Q: One glutamate stands out on this target, a DUF6879 domain-containing protein from Actinomycetes, because its backbone takes hydrogen bonds from both a serine and a threonine of the starting nanobody. Residues are numbered sequentially along each chain.

Target: MFESFQRTISEHLDRPSYHEDFRRHYESGIRFLKKLERGQNFKERGFPSWEAFAAGEWDRALSLIEEKREIYAGQFQKAAELGILERRLRVVQFPVTPYVQWELFVLRLRVELGDNIRVMDARKISDIEADHLVPEVVILGDEVMYEVVYDEDGNAAGANRIADQGAIEETSAGFDALYRRGEDFAEFFNREIAPLDPPMVVH

Starting nanobody: EVQLVESGGGVVQPGGSLRLSCVASRINLRYTSVAWYRQTPGNQRDWLATISVTGYTIYADSVKGRFTVSRDNAKNTVYLQMNSLRPEDTALYYCRDFVQGYWGQGTLVTVSS

Structure prediction before any mutation:
Amino acid sequence: MFESFQRTISEHLDRPSYHEDFRRHYESGIRFLKKLERGQNFKERGFPSWEAFAAGEWDRALSLIEEKREIYAGQFQKAAELGILERRLRVVQFPVTPYVQWELFVLRLRVELGDNIRVMDARKISDIEADHLVPEVVILGDEVMYEVVYDEDGNAAGANRIADQGAIEETSAGFDALYRRGEDFAEFFNREIAPLDPPMVVH
Amino acid sequence: EVQLVESGGGVVQPGGSLRLSCVASRINLRYTSVAWYRQTPGNQRDWLATISVTGYTIYADSVKGRFTVSRDNAKNTVYLQMNSLRPEDTALYYCRDFVQGYWGQGTLVTVSS
Repeated sequence: MFESFQRTISEHLDRPSYHEDFRRHYESGIRFLKKLERGQNFKERGFPSWEAFAAGEWDRALSLIEEKREIYAGQFQKAAELGILERRLRVVQFPVTPYVQWELFVLRLRVELGDNIRVMDARKISDIEADHLVPEVVILGDEVMYEVVYDEDGNAAGANRIADQGAIEETSAGFDALYRRGEDFAEFFNREIAPLDPPMVVH
Repeated sequence: EVQLVESGGGVVQPGGSLRLSCVASRINLRYTSVAWYRQTPGNQRDWLATISVTGYTIYADSVKGRFTVSRDNAKNTVYLQMNSLRPEDTALYYCRDFVQGYWGQGTLVTVSS
């Protein structure tokens, strides 16, 4: 399914270069953005809600998510104005990690404001993942895709930029196939996330 | 295959009202955002309004206060209520889903005296 992704040539971009390259392509007339998210634990240093979550301050973490409402609403309005279809597939392992439990509250606000997010149970794709996990990738139309990179400690470390058209087409088709199999976000959230006690964070 | 069908267009005088409908087949609109656009000849499609899966709505400044988007999930339908219509609202009106990005065929609205 993601064979070309595994063997394709890429160019590493540091975080500032990644953000500038992404912005340029996002505003270039692309028709869709596809995000496949596989990691179960990231560090989102500098994001106040994540910082509160990591400090064990659950109620404050949730409150700080709401402060993003206007920012997210503005982002999805811009996508609509540009004609960009934004979709995300979030792969979840069980038991649900504290990070994924927190992150899905962030994603709930994004869905409320117009994001199109589905959830994939990692056990349903074990055959596809026999040799490699599905990629951590953001696809901007048919122009470029980025393998999002995290270091050994889980900190953001830029992205590997991929411009090979064959690899982009195959990876994009793989995303579409998995997205069609994905579960509706609200149904997953209400069943698997909402009933959980606040997460236990280990310092 | 997914189909979106717009209807409810027609000829109306300035200050009048119309309600457009977007009916889908082979896709459940309950699980997707839906947006309305319009296009005049020789121009790009202009975004008008979006309704999210939870019912959150956003509008372009040009139609805010005059147009209202709504959904009826039981009928698999999204509506655009257009009030206080002006000659510059004359256009072909489209709906679009956010799962596959399909466009409907469009419904023509003409505002003239």

What is the evidence based on?

A: All structures and mutation effects here are computed by a prediction model, not measured.

Q: The first round is Gln100Arg, in the binder's CDR3, where glutamine grazes target Leu85. Is the interaction likely to be reinforced?

A: No, it is predicted to be badly undermined, with no reliable binding pose. Nearby target Arg87 may repel the added positive charge.

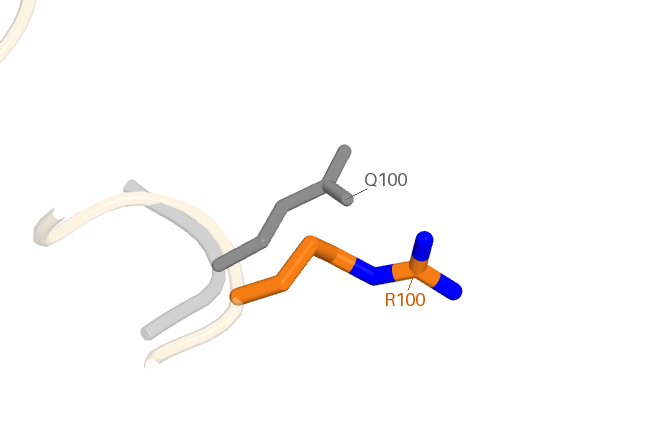
Gln100Arg has no target residue close enough to draw; close-ups show old side chains in gray, new ones in orange and target residues in blue. Here and below, any dashes link polar atoms that lie close in one sampled model; the text counts only contacts that most of the models share.

Q: Does Gly101Glu, at a CDR3 residue that also grazes target Leu85, favour or disfavour binding?

A: It strongly disfavours predicted binding. The model cannot place the nanobody confidently, perhaps because the loop needs glycine's small size or flexibility.

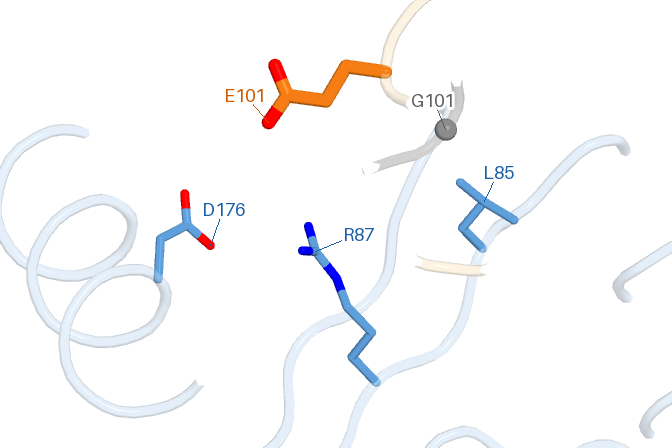
Gly101Glu with target Leu85, Arg87 and Asp176.

Q: Thr54 in CDR2 rests against that glutamate, target Glu112, and hydrogen-bonds to its backbone. Would binding suffer with Thr54Ile?

A: Yes, predicted binding suffers severely, and no dependable pose emerges. Isoleucine is branched like threonine but lacks its hydroxyl, which probably matters here.

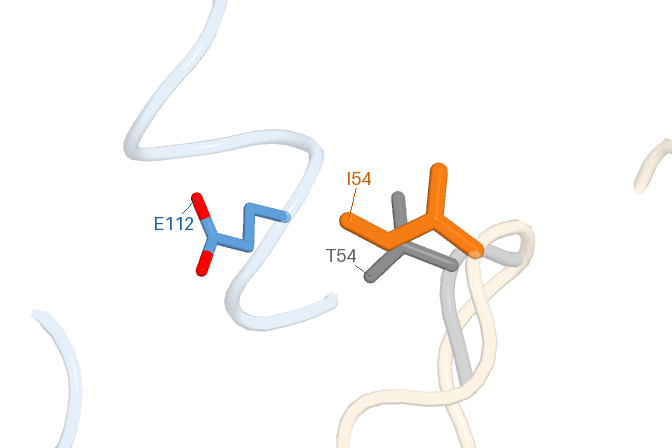
Thr54Ile with target Glu112.

Q: Does Gln100Glu, replacing the glutamine that grazes target Leu85, retain less affinity than the starting design?

A: No, it is predicted to hold more, and becomes the running best. Glu100 lightly touches target Leu85 and Arg87, whose positive charge plausibly suits an acid.

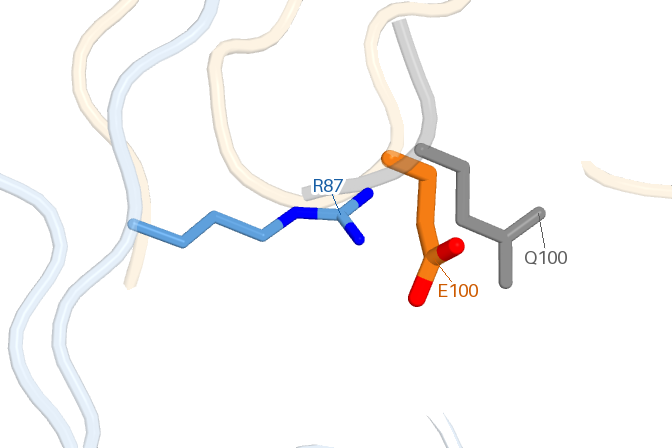
Gln100Glu with target Arg87.

Q: Thr50 in CDR2 brushes target Ala80. Will Thr50Val let the binder engage more strongly?

A: No, about as strongly in the prediction, so threonine stays. Val50 and binder Phe98 now pack against target Phe76, but binder Tyr31 loses target Asp184 and Glu187. These changes may cancel.

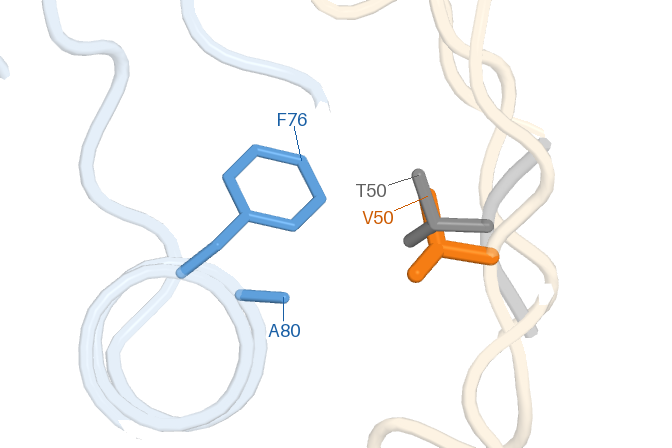
Thr50Val with target Phe76 and Ala80.

Q: The next round combines Ser52Tyr, Tyr59Asp, Phe98Glu and Gly101Ser. In CDR2, Ser52 bonds to target Glu112's backbone and Tyr59 brushes Gln77. In CDR3, Phe98 lies against target Leu85 and bonds through its backbone to Asn116, while Gly101 grazes Leu85. Is binding gained or reduced?

A: Greatly reduced, the model predicts. It finds no reliable pose, and this round cannot separate the four effects.

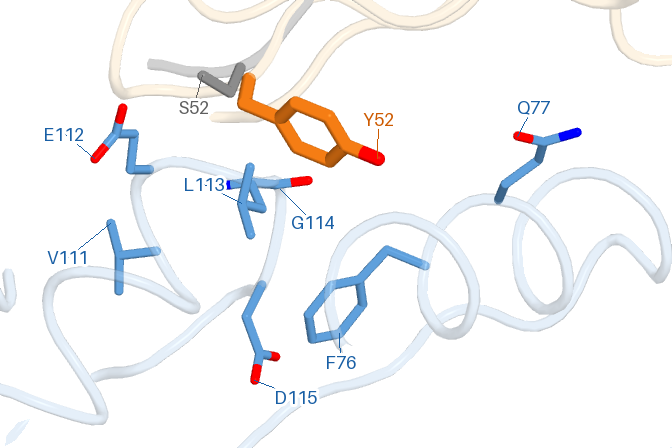
Ser52Tyr, with the variant laid onto the earlier design's pose, near target Phe76, Gln77 and Val111 through Asp115.

Q: Is the interaction likely to be reinforced by Ser52Tyr alone, replacing the serine bonded to target Glu112?

A: No, it is predicted to be severely undermined, again without a settled pose. The ring probably cannot fit where serine reaches the backbone, which could be enough to explain the previous round.

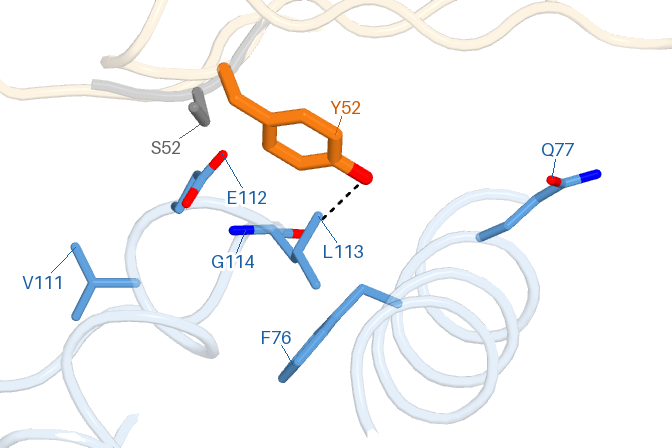
Ser52Tyr with target Phe76, Gln77 and Val111 through Gly114.

Q: Does Phe98Arg, replacing the ring against target Leu85, favour or disfavour binding?

A: It disfavours predicted binding. Arg98 keeps the contacts with target Leu85 and Asn116 and adds a hydrogen bond to Ile84's backbone. Contacts alone don't explain the decline, though placing a charge beside leucine may be costly.

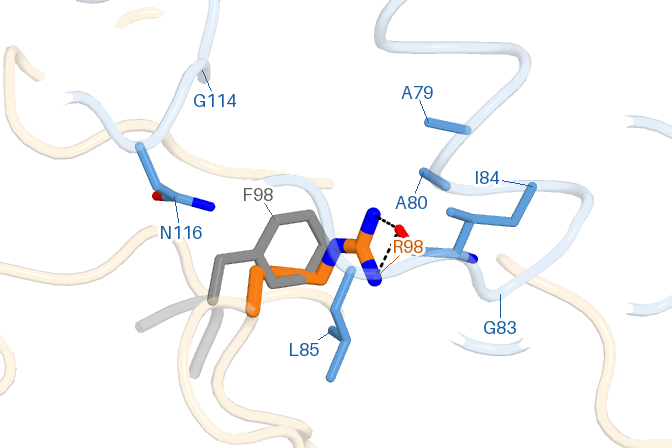
Phe98Arg with target Ala80, Ile84, Leu85 and Asn116.

Q: Now take Ser33Thr, Phe98Asn, Val99Thr and Gly101Asn. Ser33 in CDR1 bonds to target Gly114's backbone, Val99's backbone bonds to target Arg87, and Phe98 and Gly101 touch Leu85. Would binding suffer?

A: Yes, it is predicted to suffer. Thr33 loses the Gly114 bond and Asn98 leaves Leu85. Those losses may outweigh new contacts with the target: Thr99 with Asn116, Asn101 with Phe32, and Glu100's salt bridge to Arg118. No single mutation can be blamed.

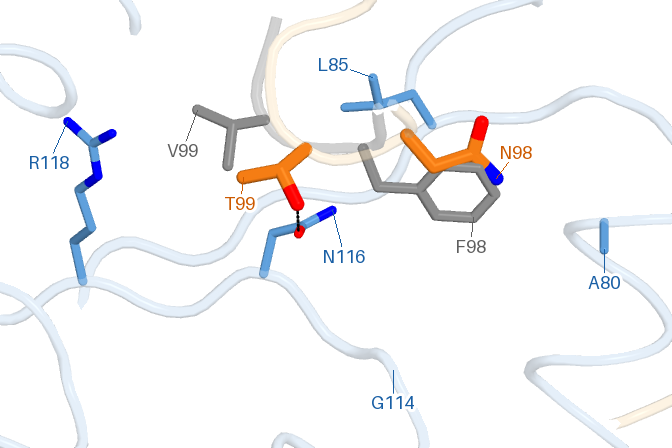
Val99Thr and Phe98Asn with target Leu85, Asn116 and Arg118.

Q: Glu100 lightly touches target Leu85 and Arg87. Does Glu100Ser retain less affinity than the running best?

A: Yes, it is predicted to retain less. Ser100 makes no lasting contact, which supports the idea that a negative charge helps near Arg87.

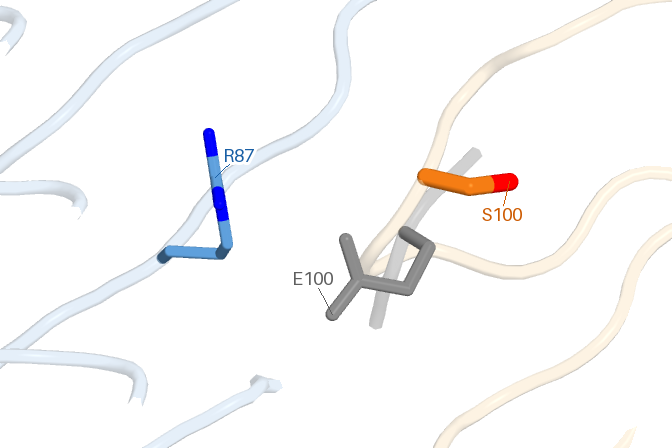
Glu100Ser with target Arg87.

Q: Will Thr50Ala, shortening the residue that brushes target Ala80, strengthen engagement?

A: Yes, predicted engagement is much stronger, and this becomes the running best. Binder Ala50, Ser33 and Ile58 all pack against target Phe76, although Val99 loses its bond to target Arg87. Valine also reached Phe76 without a gain, so alanine's smaller size may let the surfaces settle together.

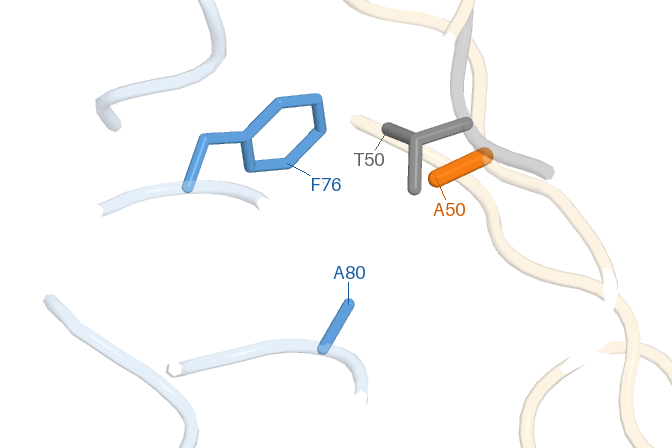
Thr50Ala with target Phe76 and Ala80.

Q: Consider Tyr56Phe and Ile58Leu in CDR2, with Phe98Gln and Val99Leu. Against the target, Tyr56 touches Ala73 and Leu113; Ile58 touches Phe76 and Gln77; Phe98 touches Phe76, Ala80, Leu85 and Asn116; and Val99 touches Asn116. Is binding gained or reduced?

A: Gained, by prediction, and all four enter the running best. Phe56 keeps its partners, Leu58 keeps Gln77, and Gln98 keeps only the backbone bond to Asn116. Binder Tyr31 and Ser33 lose hydrogen bonds, and Ser33 leaves Phe76. However, Leu99 adds target Tyr179 and restores the Arg87 bond, while Glu100 forms a salt bridge with Arg87. A better-seated CDR3 may explain the gain, but the credit belongs to the set.

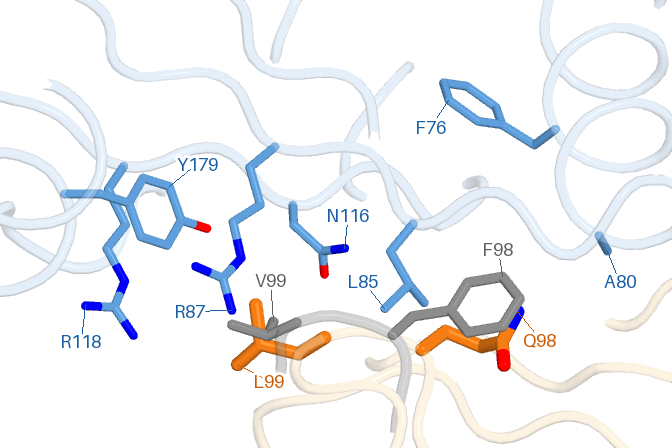
Val99Leu and Phe98Gln with target Leu85, Arg87, Asn116 and Tyr179.

Q: Leu99 packs against target Asn116 and Tyr179, its backbone bonded to Arg87. Is Leu99Tyr likely to reinforce the interaction?

A: No, it is predicted to undermine it greatly. Tyr99 keeps those contacts and adds packing and a hydrogen bond with target Arg118, so the contacts leave the drop unexplained.

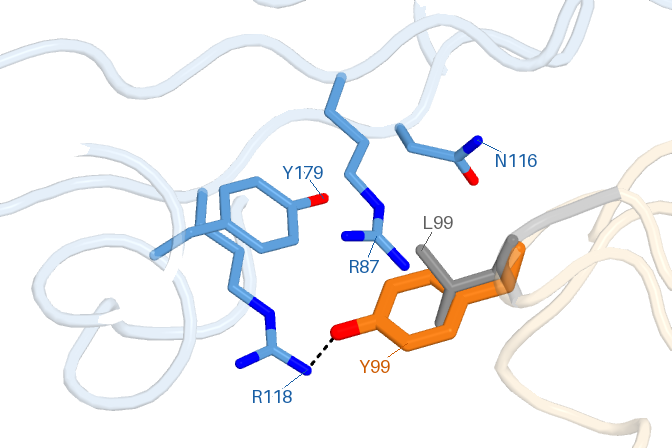
Leu99Tyr with target Arg87, Asn116, Arg118 and Tyr179.

Q: Does Thr54Arg, replacing the threonine bonded to target Glu112, favour or disfavour binding?

A: It strongly disfavours predicted binding. Arg54 still lies against Glu112, and Ala50 renews contact with target Phe76, but the backbone bond disappears and no salt bridge replaces it. As with isoleucine, the missing hydroxyl is the likely cause.

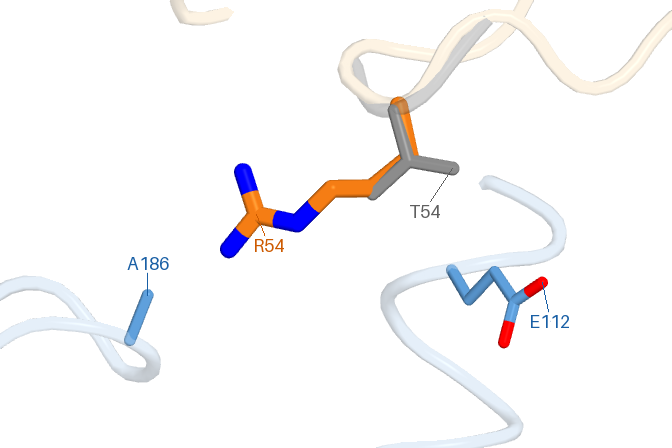
Thr54Arg with target Glu112 and Ala186.

Q: Would binding suffer with Tyr31Glu, Leu99Glu, Glu100Tyr and Gly101Asp? On the target, CDR1's Tyr31 brushes Asp184 and Glu187, Leu99 touches Arg87, Asn116 and Tyr179, Glu100 pairs with Arg87, and Gly101 grazes Leu85.

A: Yes, heavily, according to the prediction. Glu99 and Asp101 form salt bridges with target Arg118 and Arg31 respectively, and Tyr100 hydrogen-bonds to Arg118. But binder Glu31 loses contact and the Arg87 salt bridge goes. Those losses, or replacing glycine, could be responsible; the round doesn't distinguish them.

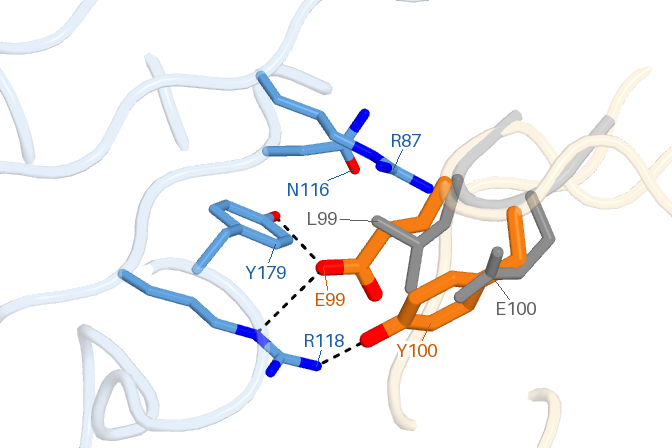
Leu99Glu and Glu100Tyr with target Arg87, Asn116, Arg118 and Tyr179.

Q: Val53 in CDR2 skims target Val111. Does Val53Thr retain less affinity than the running best?

A: No, predicted affinity is about the same, so valine stays. Thr53 skims Val111 too, and binder Ser33 regains its bond to target Gly114. A similarly shaped swap probably matters little at so light a contact.

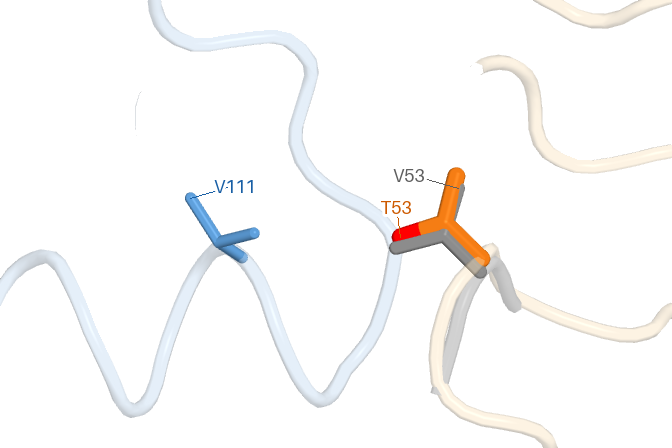
Val53Thr with target Val111.

Q: Which design is best overall?

A: The one carrying Thr50Ala, Tyr56Phe, Ile58Leu, Phe98Gln, Val99Leu and Gln100Glu. Its interface is confidently modelled, and its predicted binding is far better than the start's.

Final nanobody: EVQLVESGGGVVQPGGSLRLSCVASRINLRYTSVAWYRQTPGNQRDWLAAISVTGFTLYADSVKGRFTVSRDNAKNTVYLQMNSLRPEDTALYYCRDQLEGYWGQGTLVTVSS

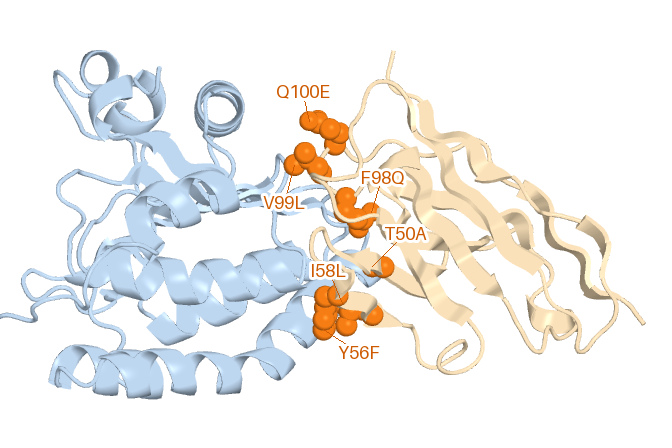
The whole final complex, with the target pale blue, the binder pale orange and side chains that differ from the start as orange spheres.

Q: What does this target want from a binder?

A: The predictions favour small hydroxyl side chains, Ser52 and Thr54, at target Glu112's backbone, alanine at binder position 50 near target Phe76, and an acid at 100 beside target Arg87. Phe56 and Leu58 supply hydrophobic packing on the target's helices, while the backbones of Gln98 and Leu99 bond to target Asn116 and Arg87, though these four were introduced only as a set.

Binder Tyr37, Trp47 and Arg96, never varied, hold the target stretch from Gln77 to Leu85. The predictions argue against tyrosine at binder positions 52 or 99, arginine at 98 or 100, and losing Thr54's hydroxyl. They also favour keeping Gly101, although only glutamate was tried there alone. Extra hydrogen bonds and salt bridges do not by themselves bring better predicted binding.